The target was an HD domain-containing protein from Flavobacteriaceae, with the sequence: MSNIVDKTKEYCLKIIRESNCKYLAFHNEEHTLDVLRNVRIIGEYEKISERDMEILKIAALFHDTGFSLDYSCHEESSVILANNFLKQNNYKSDKLQTVISLILATKMPQNPMCEIEKILCDSDLFHLASDNFIVKNKLLRTEWENQINLKFEDLDWLNLNIEFLQNHKYKSNFGCIKLEKDKLKNIVLLEKEIKSKYSN

The starting binder was a nanobody of 120 residues: QVQLQESGGGLVQAGGSLRLSCAASGRTDIIRIMAWFRQTPGKEREFVAAIILSSDSTLYADSVKGRLTISRGNAKNTVSLQMNVLKPDDTAVYYCAAKVNVQDPAYQYWGQGTQVTVSS

The site was largely helical. It included a set of hydrophobic target residues (L140, W144, I148, L150, F152, L160 and F164), the acidic D156 and E163, and two further segments, Y71 to E75 and K107 to P109. The nanobody's CDR2 lay against target F152, D156 and L160, while its CDR3 reached W144, F164, Y71 and M108. Residues are numbered sequentially along each chain, not by an antibody scheme.

All structures and outcomes here came from computer prediction, and none was measured in an experiment. Each step mutated the best design so far, called the template, and was compared with it.

The first step, Y109V in CDR3, was predicted to weaken binding. The tyrosine had rested against target P109, whereas the shorter valine made no consistent contact. Binder I33 also shifted from target F152 to L160, and binder L59 left target K151, so the cost may have extended beyond the missing ring. The starting design remained the template.

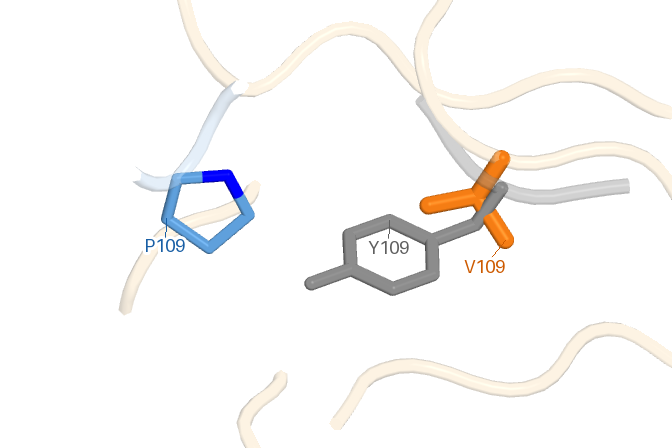
Y109V is shown beside target P109, with the old side chain in gray, the new one in orange and target residues in blue. In every panel, a dashed line is a polar contact in that particular model; the description keeps to bonds found in a majority of the models.

With I52T in CDR2, predicted binding was much weaker. The isoleucine had packed against target F152, D156 and L160, and the mutant could not be placed reliably on the target. Threonine is also β-branched, but it is smaller and carries a hydroxyl, which probably suited the two hydrophobic neighbors poorly. I52 was retained.

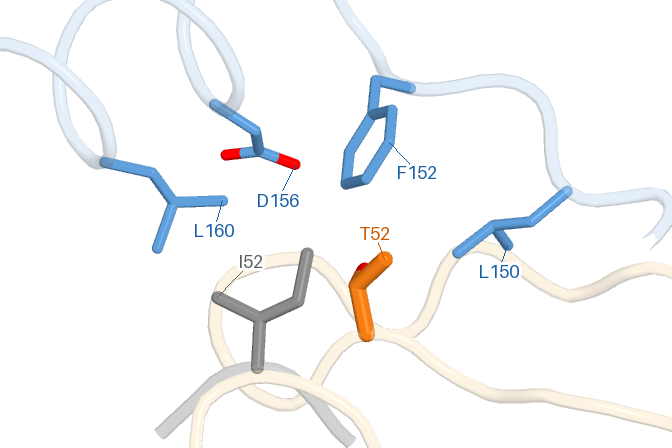
I52T is shown with target L150, F152, D156 and L160.

V100T, in CDR3, ranked better and was carried forward. The valine had touched target P109; the threonine had no regular partner, and binder Y109 lost its contact with P109 too. Meanwhile, binder V102 gained packing against target F152 and W157. The loop may have traded contacts at the proline for a better fit among the aromatic residues.

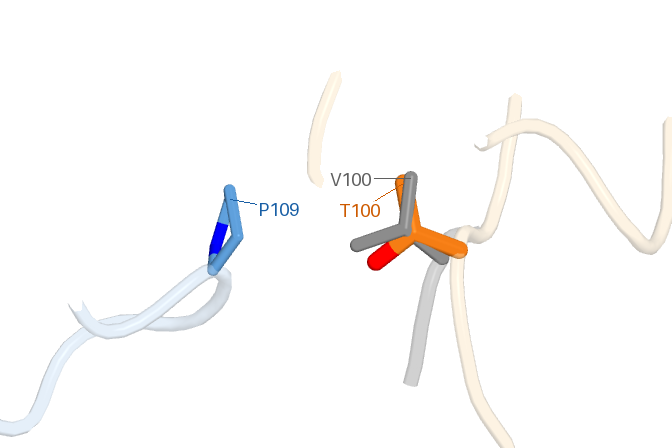
V100T is shown beside target P109.

The CDR3 mutation A106I was expected to reduce affinity and was discarded. Alanine had only grazed target S72, and isoleucine packed against it. A bulky hydrocarbon may have little to gain from a small polar residue, although the contacts alone did not explain the loss.

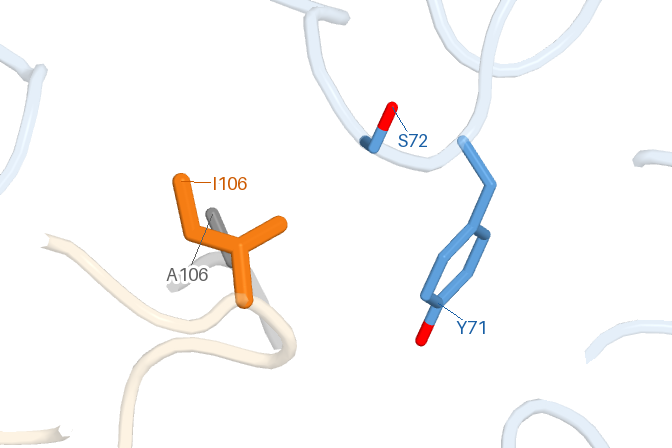
A106I is shown with target Y71 and S72.

N101K, also in CDR3, ranked far worse. The asparagine had lain against target F164, and with lysine no credible complex emerged. A long, positively charged side chain may have been hard to accommodate there, particularly with target K107 in the vicinity. The template kept N101.

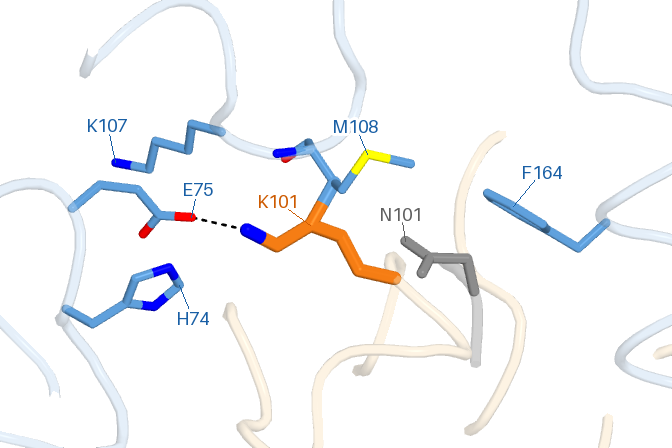
N101K is shown with target H74, E75, K107, M108 and F164.

A106E left predicted binding about the same. Unlike alanine, the glutamate packed against target S72 and formed hydrogen bonds to the backbone of C73 and H74 and to the H74 side chain. It also came close to the like charge of target E75. Repulsion and the cost of stripping water from a carboxylate could have cancelled the new bonds, and the mutation was not adopted.

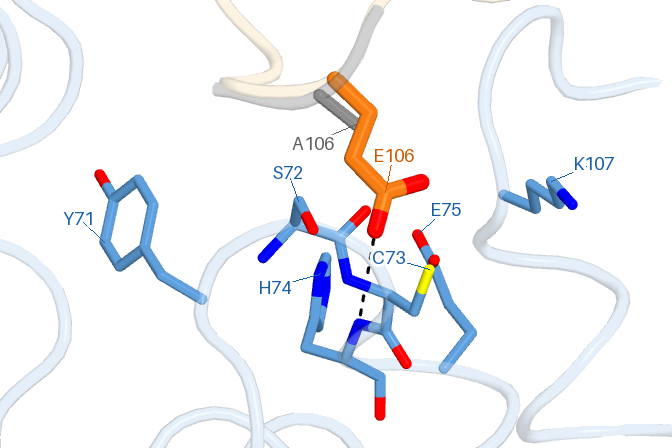
A106E is shown with target Y71, S72, C73, H74, E75 and K107.

D104P, in the middle of CDR3, was predicted to weaken binding greatly and was rejected. The aspartate had packed against target M108 while sitting near the negatively charged E75. Proline kept the packing and removed the charge, but binder V102 lost target F152, and binder Q103 lost a hydrogen bond to target N137. Because proline restricts the backbone and lacks an amide hydrogen, it may have distorted the neighboring part of the loop.

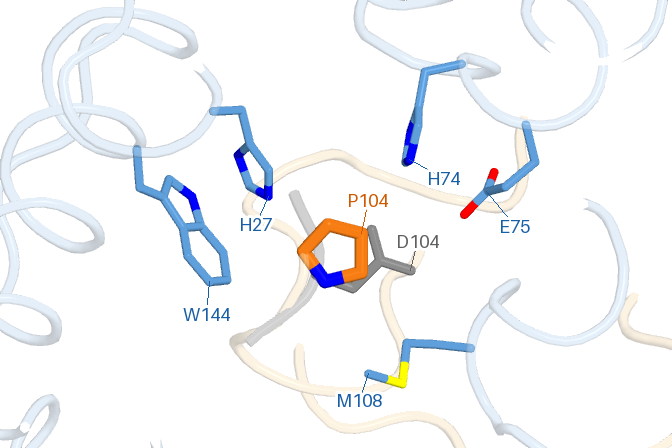
D104P is shown with target H27, H74, E75, M108 and W144.

At the same position, D104A ranked about level with the template, which stayed unchanged. Alanine still touched target M108, although binder Q108 no longer did. Removing the charge near target E75 thus brought no net benefit or harm, which suggested that the penalty of D104P came from proline itself.

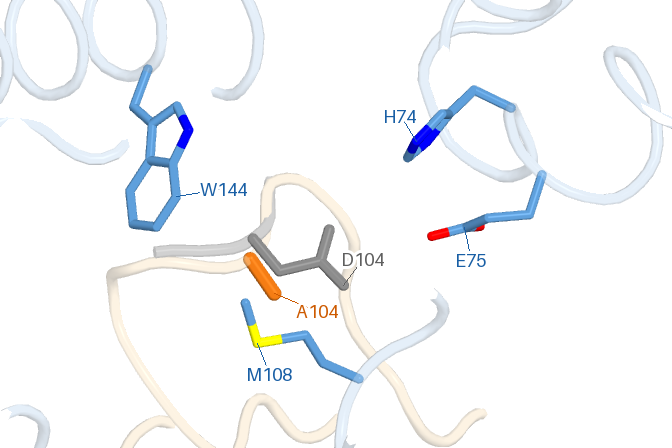
D104A is shown with target H74, E75, M108 and W144.

Predicted binding was weaker after S55T in CDR2. Serine and threonine both formed a hydrogen bond to target D156, so the contacts offered no explanation. The added methyl group may have been awkward in this loop. Serine was kept.

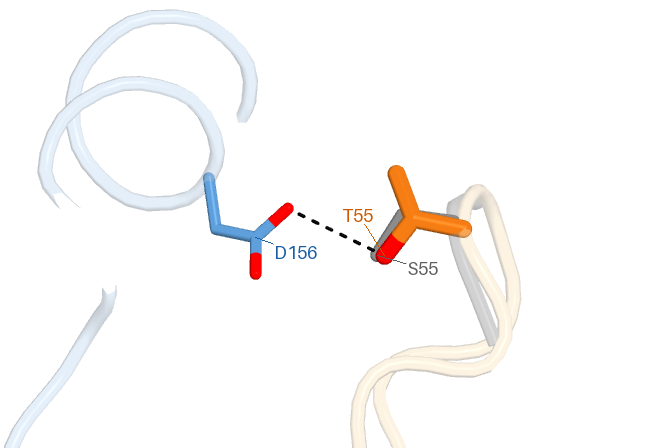
S55T is shown beside target D156.

The CDR3 double mutation V102Y/D104Y ranked far worse and was dropped. V102 had nestled among target W144, F152, W157, L160 and N161, and D104 had touched target M108; with two tyrosines, no dependable binding mode was found. An aromatic ring plausibly overfilled the space around the valine, but the step could not separate the two mutations.

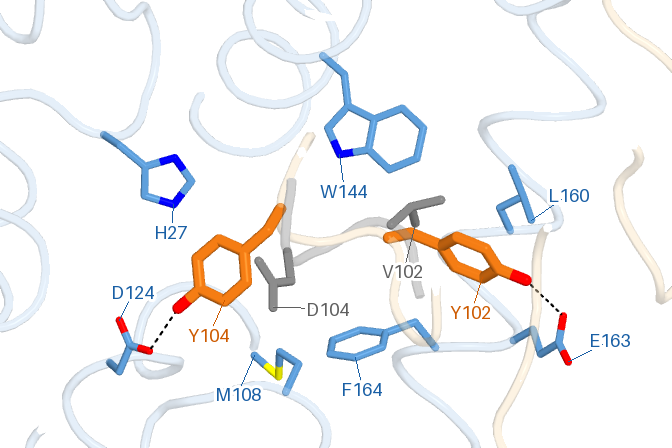
V102Y/D104Y is shown with target H27, M108, D124, W144, L160, E163 and F164.

K99I, near the start of CDR3, was predicted to strengthen binding and joined V100T in the template. Both side chains packed against target W144, but isoleucine offered a compact hydrocarbon surface without a charge, a likely advantage in such hydrophobic surroundings. The rest of the loop adjusted as well. Binder P105 exchanged target F67 for L140 and binder Y107 reached target I148, while binder V102 and Q108 lost target F152 and M108, respectively.

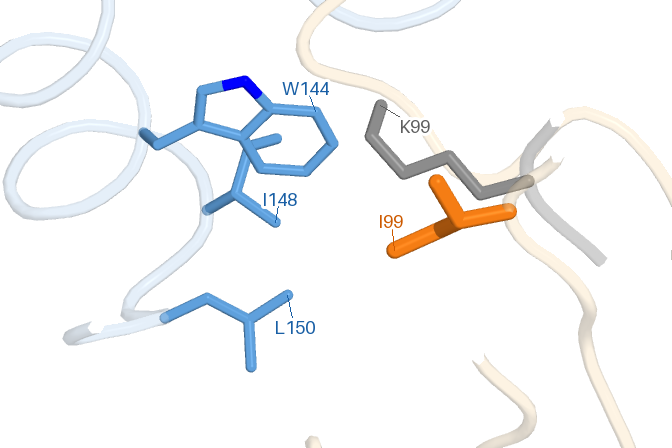
K99I is shown with target W144, I148 and L150.

I33M/I99V, spanning CDR1 and CDR3, was expected to reduce affinity sharply. Binder residue 33 moved from target F152 to W144, the smaller valine at 99 stayed on W144, and binder Y107 gained contact with the same tryptophan. Gathering more side chains on W144 evidently did not compensate for leaving F152, for shortening residue 99, or for both. The two isoleucines were retained.

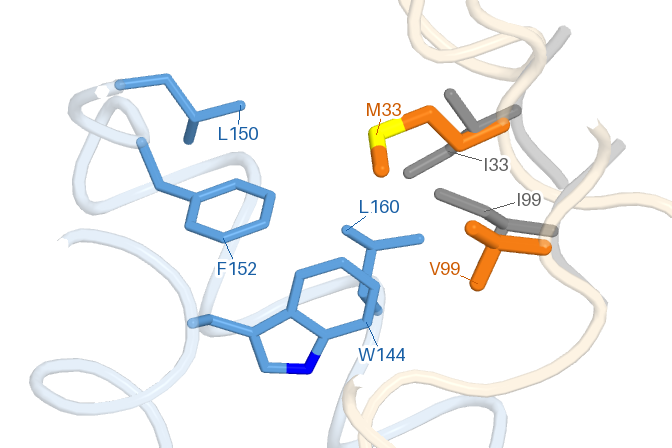
I33M/I99V is shown with target W144, L150, F152 and L160.

In CDR2, S57K made predicted binding much weaker. Serine had formed a hydrogen bond to target D156; lysine instead made a salt bridge with target E153, and binder framework residue F47 gained contact with target N149. An ion pair at the end of a flexible side chain often contributes little, and here it was probably a poor substitute for the short link to D156. S57 stayed.

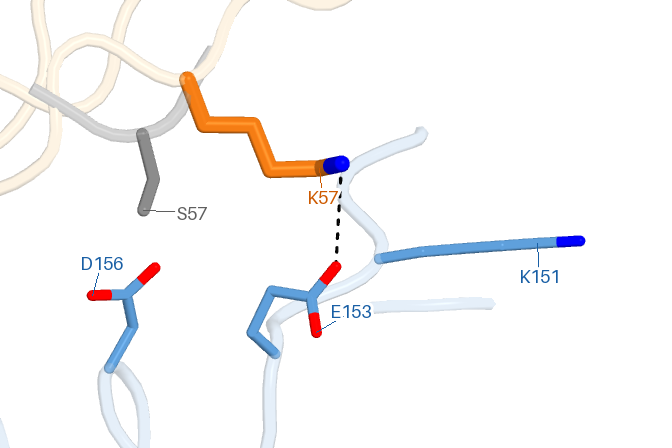
S57K is shown with target K151, E153 and D156.

P105I/Y107H in CDR3 ranked worse and was set aside. Proline had contacted target H27, Y71, L140 and W144, of which isoleucine kept only Y71 and W144. Binder residue 107 left target I148 and, as histidine, formed a hydrogen bond to target E75 and lay against target K107. Elsewhere, binder A106 gained target F67, but binder I52 lost target F152. The lost hydrophobic packing may have outweighed the gains, though neither mutation could be singled out.

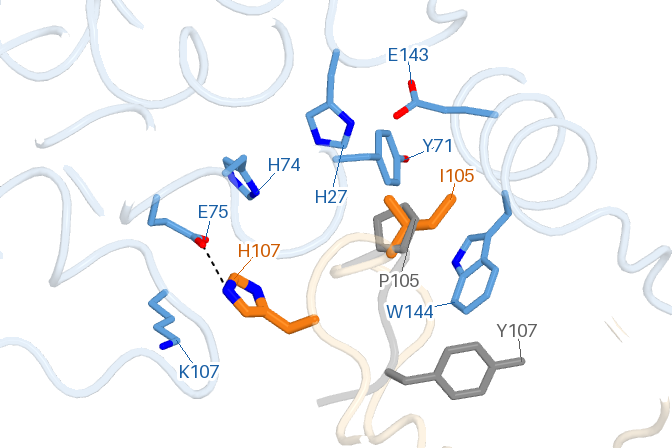
P105I/Y107H is shown with target H27, Y71, H74, E75, K107, E143 and W144.

The adjacent CDR3 mutations Q103M/D104S were predicted to weaken binding and were not kept. Glutamine had formed hydrogen bonds to target H127 and N161 while packing against L128, L140 and F164. Methionine preserved that packing and extended it to target M108 and L125, but gave up the hydrogen bonds. Serine, like the aspartate before it, touched target M108. Since alanine had been tolerated at 104 in an earlier template, the missing glutamine amide was the likelier cause, although it was not tested alone.

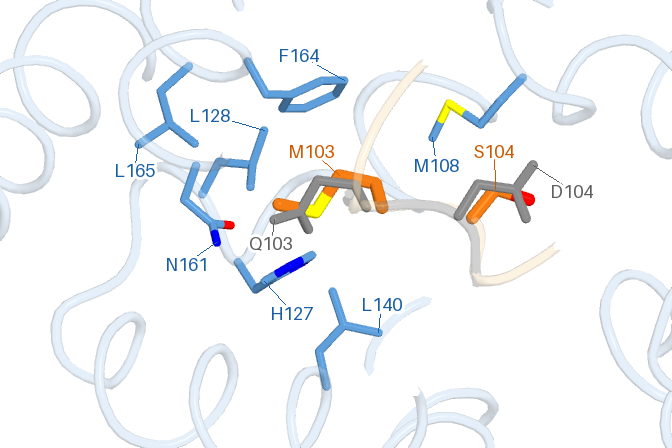
Q103M/D104S is shown with target M108, H127, L128, L140, N161, F164 and L165.

Y107D/Q108M, toward the end of CDR3, was expected to enhance affinity and became the new template. Binder Y107 had packed against target I148, and binder Q108 had lacked a stable partner. Now the aspartate lay against target M108 and formed a hydrogen bond to its backbone, while the binder's new methionine covered target W144 and I148.

The change spread across the interface. Binder I33 gained target L160, framework F37 gained target I148, and binder L59 moved from target L150 to F152. The hydrogen bond from binder S55 to target D156 was lost, as was the contact of binder V102 with target N161. The pair appeared to match a polar group to the target's backbone and a flexible hydrophobic group to its nonpolar surface, but the credit could not be divided between them.

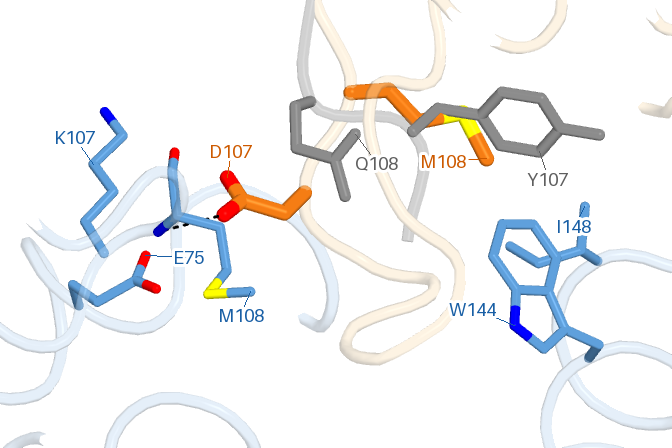
Y107D/Q108M is shown with target E75, K107, M108, W144 and I148, with the old binder superimposed on the new pose.

I33K in CDR1 ranked far worse and was rejected. Isoleucine had packed against target F152 and L160. Lysine kept F152 and formed a hydrogen bond to the backbone of target K151, but no longer reached L160. Binder L59 and I99 picked up contacts along the target's L150 to E153 loop, whereas binder V102, D104 and P105 lost contacts with target W144, H74 and I148, respectively. A charge in this hydrophobic patch may have shifted the nanobody enough to loosen CDR3.

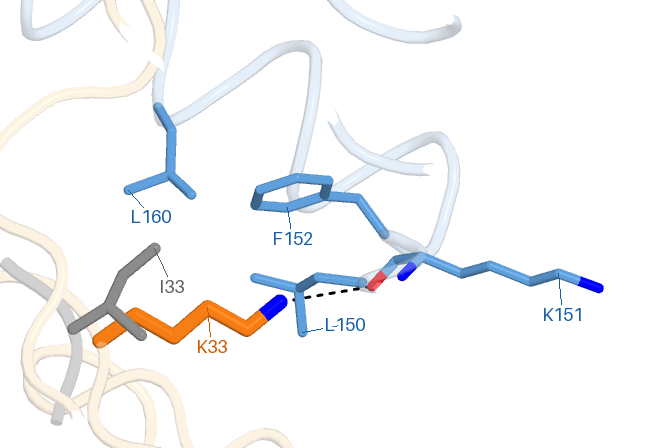
I33K is shown with target L150, K151, F152 and L160.

The best design overall carried K99I/V100T/Y107D/Q108M. It ranked far better than the starting nanobody, and its interface was predicted with confidence. Its sequence was: QVQLQESGGGLVQAGGSLRLSCAASGRTDIIRIMAWFRQTPGKEREFVAAIILSSDSTLYADSVKGRLTISRGNAKNTVSLQMNVLKPDDTAVYYCAAITNVQDPADMYWGQGTQVTVSS

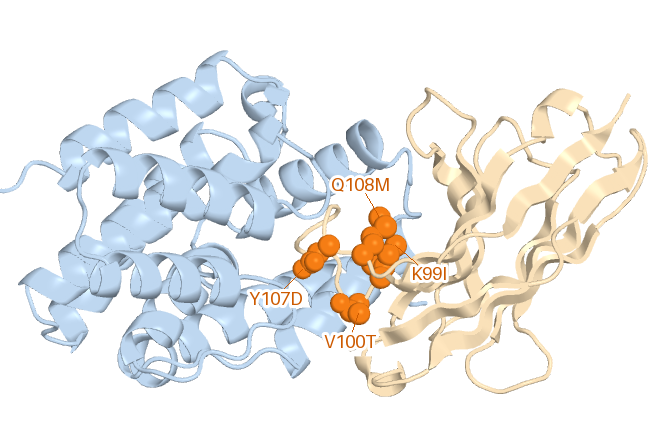
The final complex is shown with the target in pale blue, the binder in pale orange and the side chains that differ from the start as orange spheres.

Against this target, the predictions favored closely fitted, uncharged side chains over the hydrophobic surface formed by W144, I148, F152 and L160. Binder I33 and I52 both met target L160, with I33 and L59 covering F152. Binder I99, V102, P105 and M108 surrounded target W144, and framework F37 and F47 extended the packing to target I148 and L150. Isoleucine was the preferred residue among those tried at binder positions 33, 52 and 99. The case for valine at 102, proline at 105 and methionine at 108 rested on their contacts and on paired mutations.

Around that core, the predictions favored polar residues with specific partners: binder S57 for target D156, Q103 for target H127 and N161, and D107, introduced together with the methionine, for the backbone of target M108. They also preferred serine to threonine at binder position 55, threonine to valine at 100, and tyrosine to valine at 109 in the starting design. Binder R32 formed a salt bridge with target E163 in both the starting and final complexes, but was never varied. Position 104 tolerated alanine and position 106 tolerated glutamate, without gain.

The changes to avoid, by these predictions, were lysine at binder positions 33, 57 or 101, threonine at 52, proline at 104, isoleucine at 106, and tyrosines at 102 and 104 together. A new hydrogen bond or salt bridge did not by itself ensure stronger predicted binding, and every mutation carried forward came with new packing against the target's hydrophobic residues.